Scientist: The target is a phosphatase from Mammaliicoccus, possibly just one domain of it, and the binder is a nanobody.
Target sequence: MDKVERIIKTIKAEKNRTDKHFKGIEFNIRQNEVVMIFDYDETVNNVKQDPHYIKHNKDPEWLTLEELEKIQQALHEQNIHFIERRDEFM
Starting nanobody: QVQLQESGGGLVQPGGSLRLSCAASGSTFGIYFEGWYRQVPGKERELVATIFDSGNTLFADSARGRFTISRGNAKNTVYLQMNNLKPEDTAVYYCWSFTREGSYSWTWGQGTQVTVSS

A model of the two together, with the target as the first chain:
């Protein structure tokens, strides 16, 4: 299974997860890399009820620009929310 | 705020080893993942290794099999063990952390020089 296909499968699994509320994806776009971050509902209730709630988040992924484009197309087709953040400094 | 301090860099012969340390201080609440980047003069910073809150790790192809990354037990310290060093590993190595308290932010150390030369 190629990297993009694996990542899309992972996102779909996180959307159906019952122990955390998946909200979407944040892409941190830099000069030479993209860091894809899984975003979850981290309301006061969720954090206070489980002080390790953040530690159960899915690990980020490092992407090329080509991989970013393919993943974003798939997220759009599946109506999965994402945002982009562009940092010129690391 | 988190502050990061690297140590352990230096001059080493090809095939040698170094252990880099990154001590985090200040408000470490909300640290999500951390790791090491390196920069060769005139080039962009590149990923070396990451350790996630899950305990999983990620390595650049150039580091896989030669480097390991770990955390100190009760301490806010991340270690990069570099074995079988090559001249191509010569760079400034930066510790970094990513935090989620409020908005997402990256914090970088000042860097430590690693030089691999005969």
């Amino acid at each position: 299974m190629d990297k993009v296909e694996r990542i899309i499968k992972t996102i779909k699994a996180e959307k159906n997860r019952t122990d955390k509320h998946f909200k979407g994806i944040e892409f941190n776009i830099r000069q030479n890399e993209v860091v894809m971050i899984f975003d979850y509902d981290e309301t006061v209730n969720n954090v206070k009820q489980d002080p390790h709630y953040i530690k159960h988040n899915k690990d980020p992924e490092w992407l090329t620009l080509e991989e970013l484009e393919k993943i974003q197309q798939a997220l759009h087709e599946q109506n999965i929310h994402f945002i982009e953040r562009r940092d010129e400094f690391m | 705020q988190v502050q990061l301090q690297e140590s352990g860099g230096g001059l080493v012969q090809p095939g040698g080893s170094l252990r880099l340390s990154c001590a985090a201080s200040g408000s470490t609440f909300g640290i999500y993942f951390e790791g090491w980047y390196r920069q060769v003069p005139g080039k962009e910073r590149e990923l070396v290794a990451t350790i996630f809150d899950s305990g999983n790790t990620l390595f650049a192809d150039s580091a896989r099999g030669r480097f390991t990354i770990s955390r100190g037990n009760a301490k806010n310290t991340v270690y990069l063990q570099m074995n079988n060093l090559k001249p191509e590993d010569t760079a400034v190595y930066y510790c970094w952390s990513f935090t989620r308290e409020g908005s997402y932010s990256w914090t970088w150390g000042q860097g430590t020089q690693v030089t691999v030369s005969s």
What is the site like?

Colleague: It spans several strands and neighbouring loops, mixing charged and hydrophobic side chains. Structures and binding verdicts alike are computed here, and none is measured. Numbering is sequential along each chain, with no antibody scheme. Each round's replacements go into the parent, the best nanobody so far.

Scientist: Binder D53 hydrogen-bonds to the target's K55 backbone, T99 has no steady partner, and R100 forms a salt bridge with target E42. Does D53S/T99V/R100K leave binding unchanged?

Colleague: Yes, predicted binding is about the same, so the parent stays. S53 still touches target K55, V99 touches nothing steadily, and K100 pairs with target D39 and the Y40 backbone. One salt bridge seems to substitute for another.

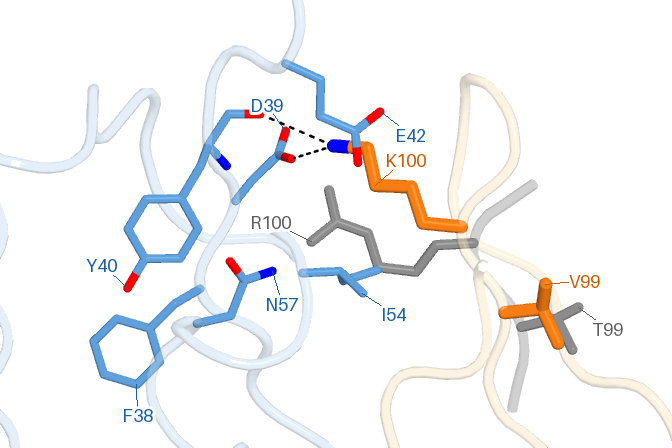
R100K/T99V near target D39, Y40 and E42, with old side chains gray, new ones orange and target residues blue. These views use one predicted model apiece and draw its polar contacts as dashes; the text follows the consensus of the predictions, so the two can differ.

Scientist: Binder F52 lies against target D59, P60 and W62, and Y104 touches target E26 and hydrogen-bonds to D39 and R85. With F52Y/R100K/Y104F, what happens to binding?

Colleague: Predicted binding increases, and this becomes the parent. Y52's hydroxyl can now hydrogen-bond to target W62, F104 rests on target E26, I37 and D39, and K100 pairs with D39 despite the nearby positive K23. Both ring changes plausibly suit their surroundings, but neither is isolated.

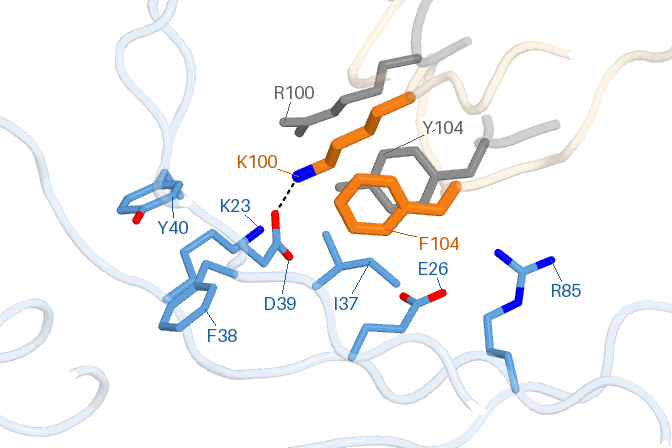
Y104F/R100K with target K23, E26, I37 and D39.

Scientist: Binder Y32 now touches target I37, E42, K55 and N57, T50 grazes target W62, and S54 hydrogen-bonds to target D59. Would you keep Y32H/T50Y/S54N or drop it?

Colleague: Drop it; predicted binding suffers badly. No reliable pose emerges, so contacts cannot identify the cause.

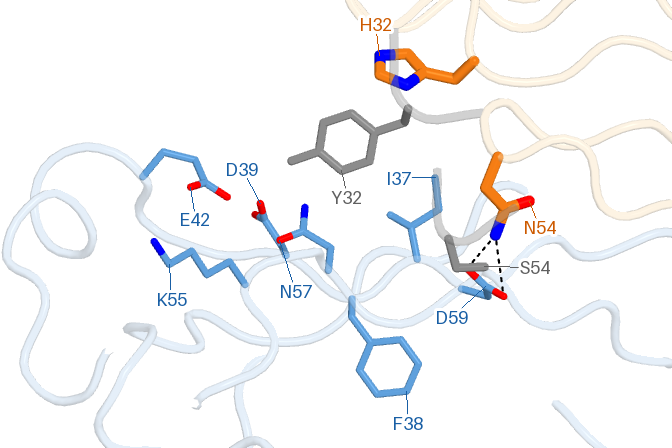
Y32H/S54N with target I37, E42, N57 and D59.

Scientist: Binder D53 holds the target's K55 backbone, and S103 brushes target R85. With D53S/S103R, should we expect improvement?

Colleague: No, expect no meaningful change, and the parent stays. S53 hydrogen-bonds to target H56 instead. R103 leans on target R85, where added contact may offset the repulsion.

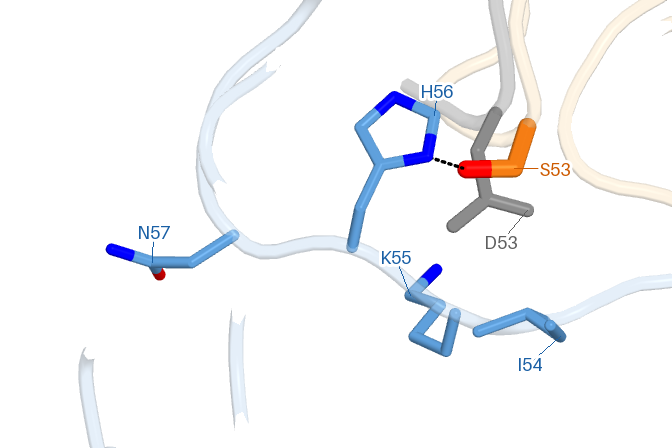
D53S beside target K55 and H56.

Scientist: Binder N56 hydrogen-bonds to target D59, while S105 has no steady partner. How does N56L/S105K alter recognition?

Colleague: Predicted recognition worsens. K105 finds no partner, and L56 only skims target D59. Leucine's side chain cannot hydrogen-bond to that carboxylate, which is the likely cost.

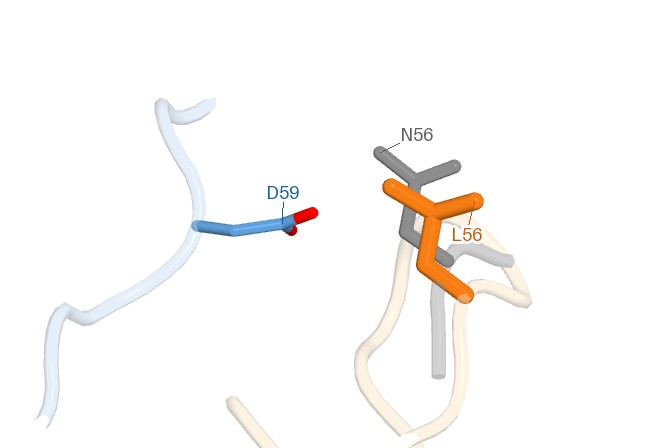
N56L beside target D59.

Scientist: Binder Y52 contacts target D59, P60 and W62, S54 bonds to D59, and S103 brushes R85. Does Y52V/S54K/S103E leave binding unchanged?

Colleague: No, predicted binding falls sharply. V52 retains only target P60, and K54 switches to the target's N57 backbone. E103 gains a salt bridge with target R85, apparently too little to repay the weakened hold on D59 and W62.

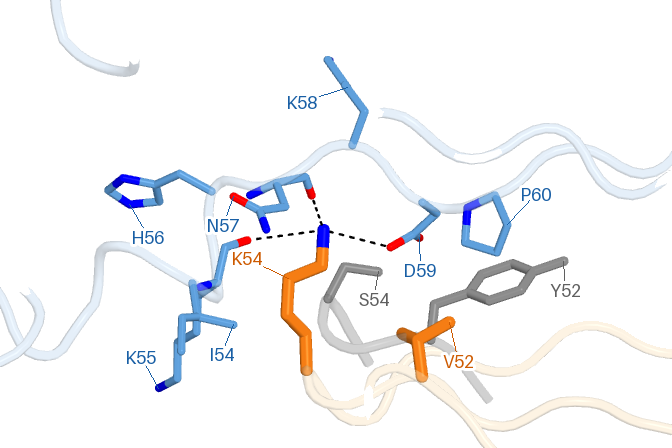
Y52V/S54K with target N57, D59 and P60.

Scientist: Binder Y32 reaches target I37, E42, K55 and N57, S103 sits by R85, and F104 covers E26, I37 and D39. What happens with Y32D/S103R/F104Y?

Colleague: Predicted binding decreases, and the pose shifts. D32 keeps just target K55, through a salt bridge, R103 hardly reaches R85, and Y104 loses D39. Giving up broad contact for a charge pair may be the problem.

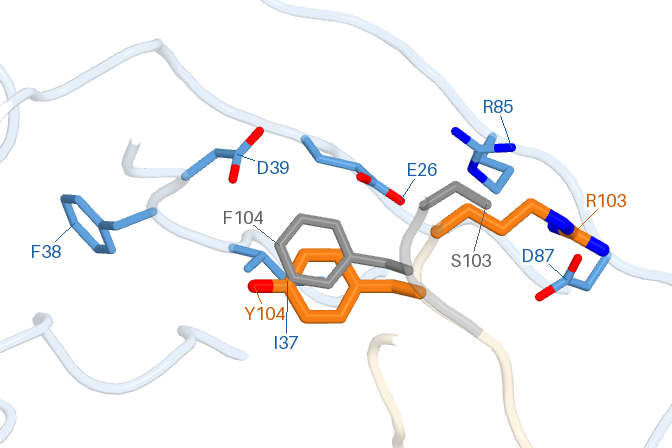
F104Y/S103R with target E26, I37, D39 and R85.

Scientist: Binder Y32 has those same partners, and D53 bonds to the target's K55 backbone. Keep or drop Y32I/D53S?

Colleague: Keep it as the new parent; predicted binding improves. The pose shifts, with I32 against target I54 and P60, and S53 touching target Y53 and bonding to the I54 backbone. Binder T28 and G30 gain hydrogen bonds to target H52, though binder Y37 loses target R30 and E33. Isoleucine's hydrophobic fit may let CDR1, the first binding loop, settle against the target, but serine could contribute.

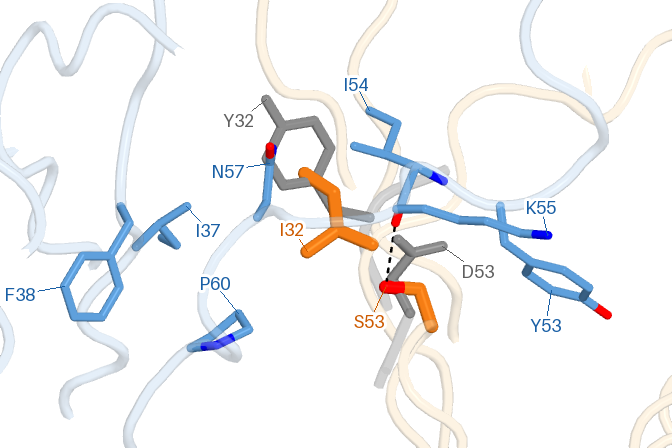
Y32I/D53S with target Y53, I54 and P60.

Scientist: Binder F33 sits against target V35, P60 and W62, and E101 has no steady contact. Should F33M/E101R improve the binder?

Colleague: Yes, improvement is expected, and it becomes the parent. M33 keeps the same neighbours, R101 has no steady partner, and binder Y37 regains its bonds to target R30 and E33. Flexible methionine may fit this hydrophobic patch better, or the charge reversal may help from a distance.

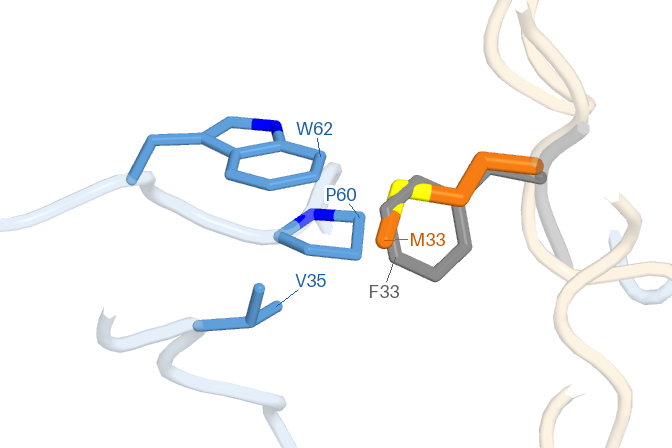
F33M with target V35, P60 and W62.

Scientist: Binder I32 touches target I54 and P60, while K100 forms salt bridges with target D39 and E42. How does I32Y/K100W alter recognition?

Colleague: Predicted recognition worsens. Y32 keeps the same partners, but W100 touches only target I54, and some CDR1 backbone bonds disappear. Losing the positive charge beside the target's acids probably hurts.

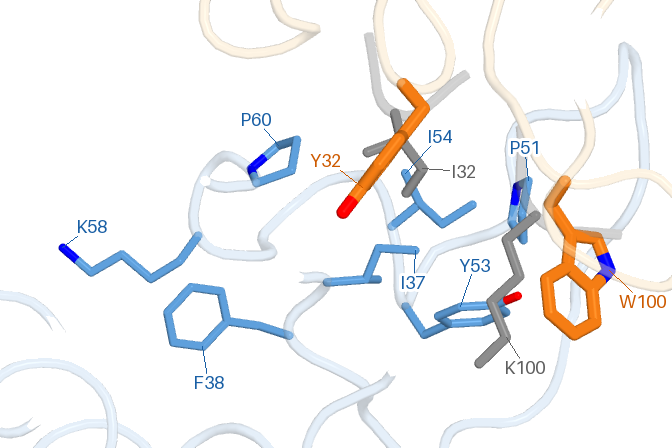
K100W/I32Y with target I54 and P60.

Scientist: Binder F29 rests on target D50, and F98 on target I37. Does F29Y/F98N leave binding unchanged?

Colleague: Yes, the prediction hardly moves, so the parent stays. Y29 keeps target D50. N98 only grazes I37, but binder M33 picks up that contact and perhaps compensates.

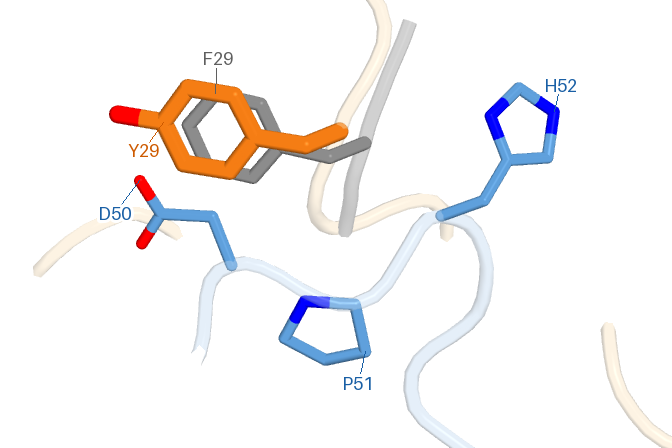
F29Y with target D50, P51 and H52.

Scientist: Binder S54 bonds to target D59. F104 covers target E26, I37 and D39, and its backbone bonds to R85. What happens with S54T/F104L?

Colleague: Predicted binding decreases. T54 preserves its bond, while L104 loses target D39 and R85. Leucine probably covers these strands less well than a flat ring.

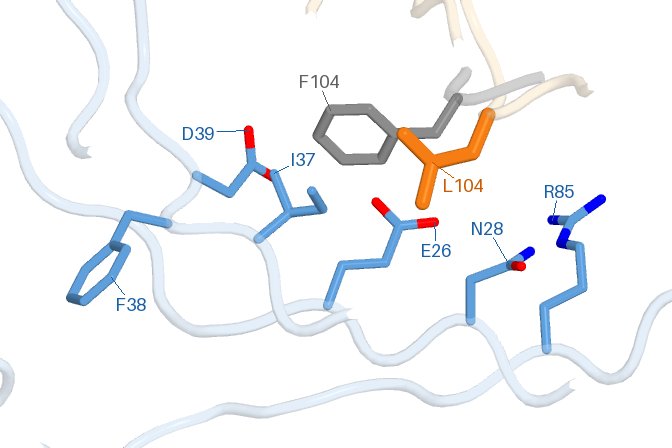
F104L with target E26, I37, D39 and R85.

Scientist: Binder Y52 lies along target D59 and P60, bonding to the P60 backbone and W62, and F104 covers the strands. Keep or drop Y52N/F104L?

Colleague: Drop it; predicted binding suffers greatly, with no dependable pose. The decline exceeds the previous F104L round's, which suggests that losing Y52 adds damage.

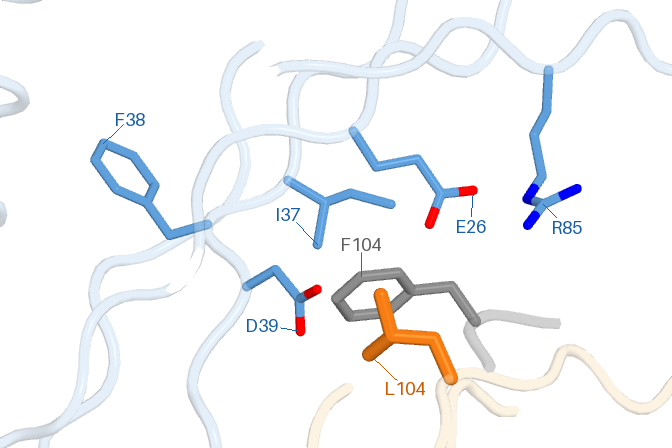
F104L near target E26, I37 and D39.

Scientist: Binder G30 and I31 make backbone-to-backbone bonds with target P51, H52 and I54, and Y52 holds D59, P60 and W62. Should G30F/I31H/Y52K improve things?

Colleague: No, expect a steep decline. F30 touches much of the target loop, but the backbone pairing vanishes, H31 scarcely reaches target I54, and K52 loses W62. Glycine may permit a close approach that a bulky ring prevents.

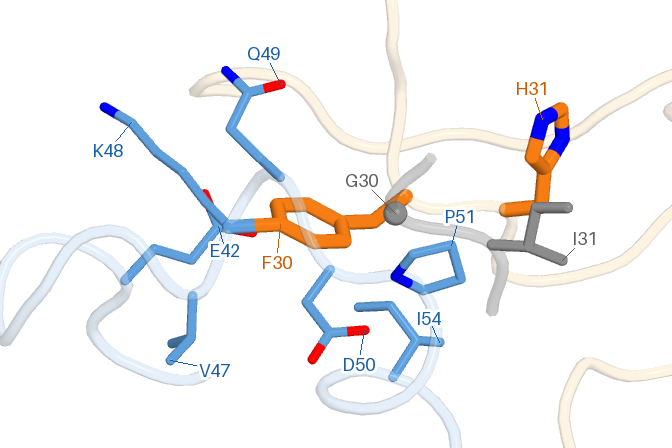
G30F/I31H with target V47, D50, P51 and I54.

Scientist: Binder F29 touches target D50, I32 touches I54 and P60, and Y52 holds D59, P60 and W62. How does F29H/I32L/Y52R alter recognition?

Colleague: Predicted recognition is about unchanged, and the parent stays. H29 skims target P51 and H52, and L32 keeps I54 and reaches N57. R52 loses W62 but keeps the P60 backbone bond and forms a salt bridge with D59, which may compensate.

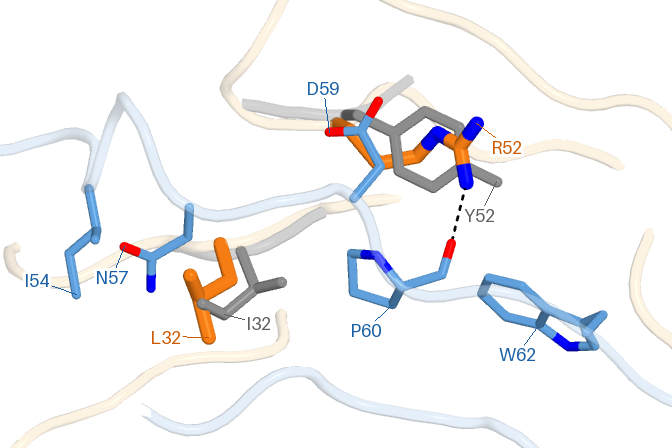
Y52R/I32L with target I54, N57, D59 and P60.

Scientist: Binder Y52 has those same partners, and K100 pairs with target D39 and E42. Does Y52R/K100T leave binding unchanged?

Colleague: No, predicted binding drops steeply, and no trustworthy pose appears. Since R52 is tolerated in the previous round, suspicion falls on removing K100's charge, though the combination could matter.

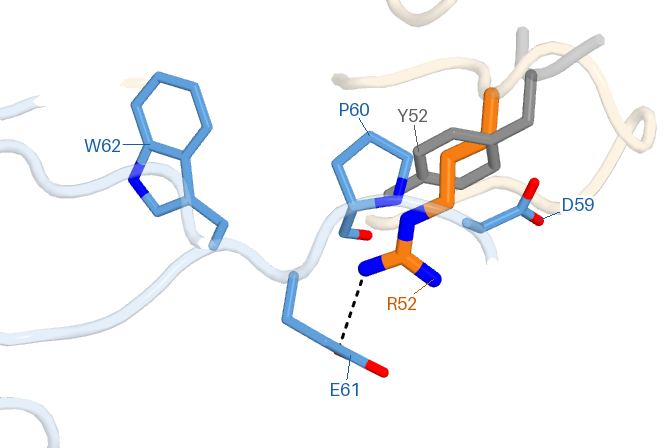
Y52R with target D59, P60 and W62.

Scientist: Binder S53 touches target Y53 and bonds to the I54 backbone, while K100 pairs with D39 and E42. What happens with S53A/K100R?

Colleague: Predicted binding stays put, as does the parent. A53 nestles against target Y53 and I54, and R100 keeps the D39 salt bridge. The serine hydroxyl looks dispensable, and either positive residue seems to serve.

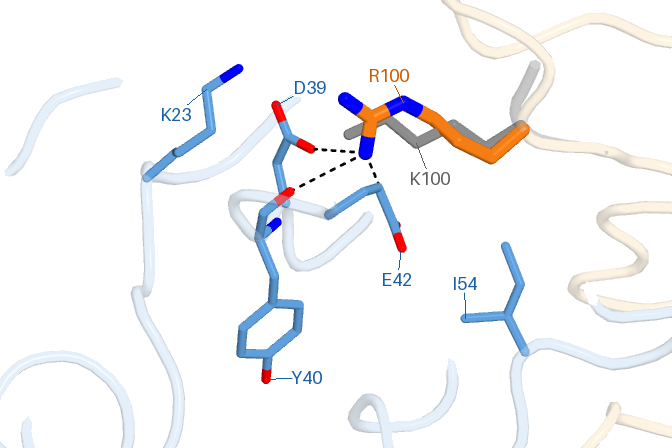
K100R with target K23, D39 and E42.

Scientist: Binder M33 touches target V35, P60 and W62, Y52 holds D59, P60 and W62, and S53 meets Y53 and I54. Keep or drop M33V/Y52L/S53D?

Colleague: Drop it; predicted binding is far worse, with no credible pose. Shrinking both side chains around target P60 and W62 may be responsible, but there are no contacts to confirm it.

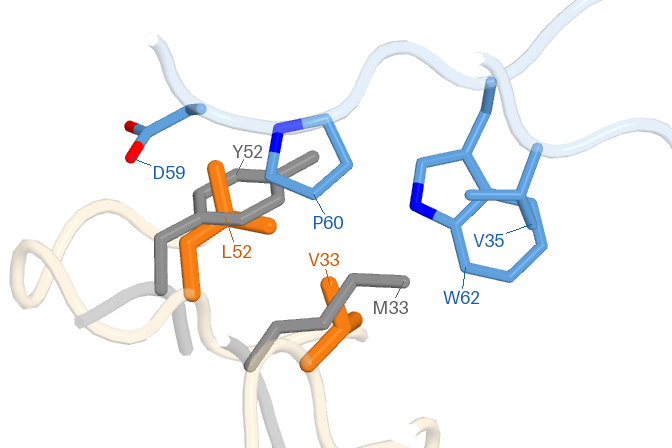
Y52L/M33V with target V35, P60 and W62.

Scientist: Binder L58 touches target W62, and F98 touches target I37. With L58D/F98T, should we expect improvement?

Colleague: No, expect a decline. Neither new residue holds a steady contact. Because F98N is tolerated earlier, replacing leucine with a charge beside target W62 is the likelier cause.

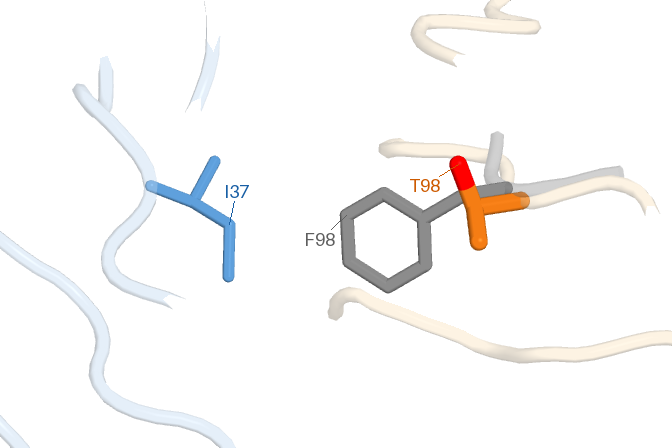
F98T beside target I37.

Scientist: Which design comes out best overall?

Colleague: The parent from round nine, carrying Y32I/F33M/F52Y/D53S/R100K/E101R/Y104F. Its modelled interface is confident, and its predicted binding is far better than the start's.
Final nanobody: QVQLQESGGGLVQPGGSLRLSCAASGSTFGIIMEGWYRQVPGKERELVATIYSSGNTLFADSARGRFTISRGNAKNTVYLQMNNLKPEDTAVYYCWSFTKRGSFSWTWGQGTQVTVSS

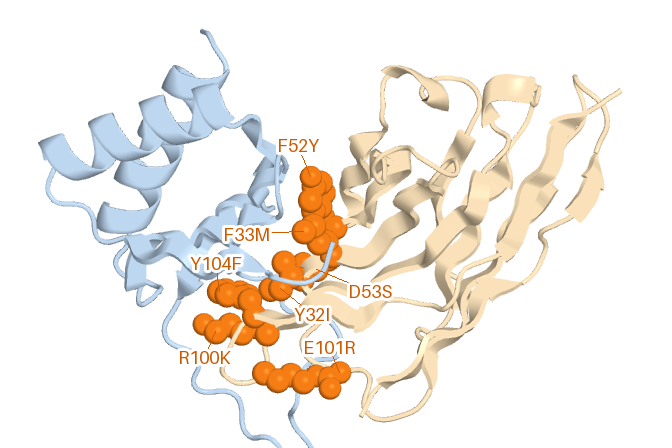
The final complex, with the target pale blue, the binder pale orange and side chains that differ from the start as orange spheres.

Scientist: So what does this target want from a binder?

Colleague: The predictions favor hydrophobic cover around target V35, P60 and W62, supplied by binder M33, L47, L58, W96 and W106. Binder position 52 does well with tyrosine, which adds hydrogen bonds there, and arginine can be tolerated. Target D59 suits small hydrogen-bond donors at binder 54 and 56, and target D39 and E42 suit lysine or arginine at binder 100.

They also favor phenylalanine at binder 104 over the strands, isoleucine or leucine at 32 against target I54, and G30 and I31 pairing their backbones with the loop around target H52. Binder 29 and 53 look more forgiving.

The changes to avoid, by these predictions, are shorter side chains at binder 52 or 104, bulk at 30, an acid at 58 and an uncharged residue at 100. Replacements come in groups throughout, so each single-position preference remains an inference.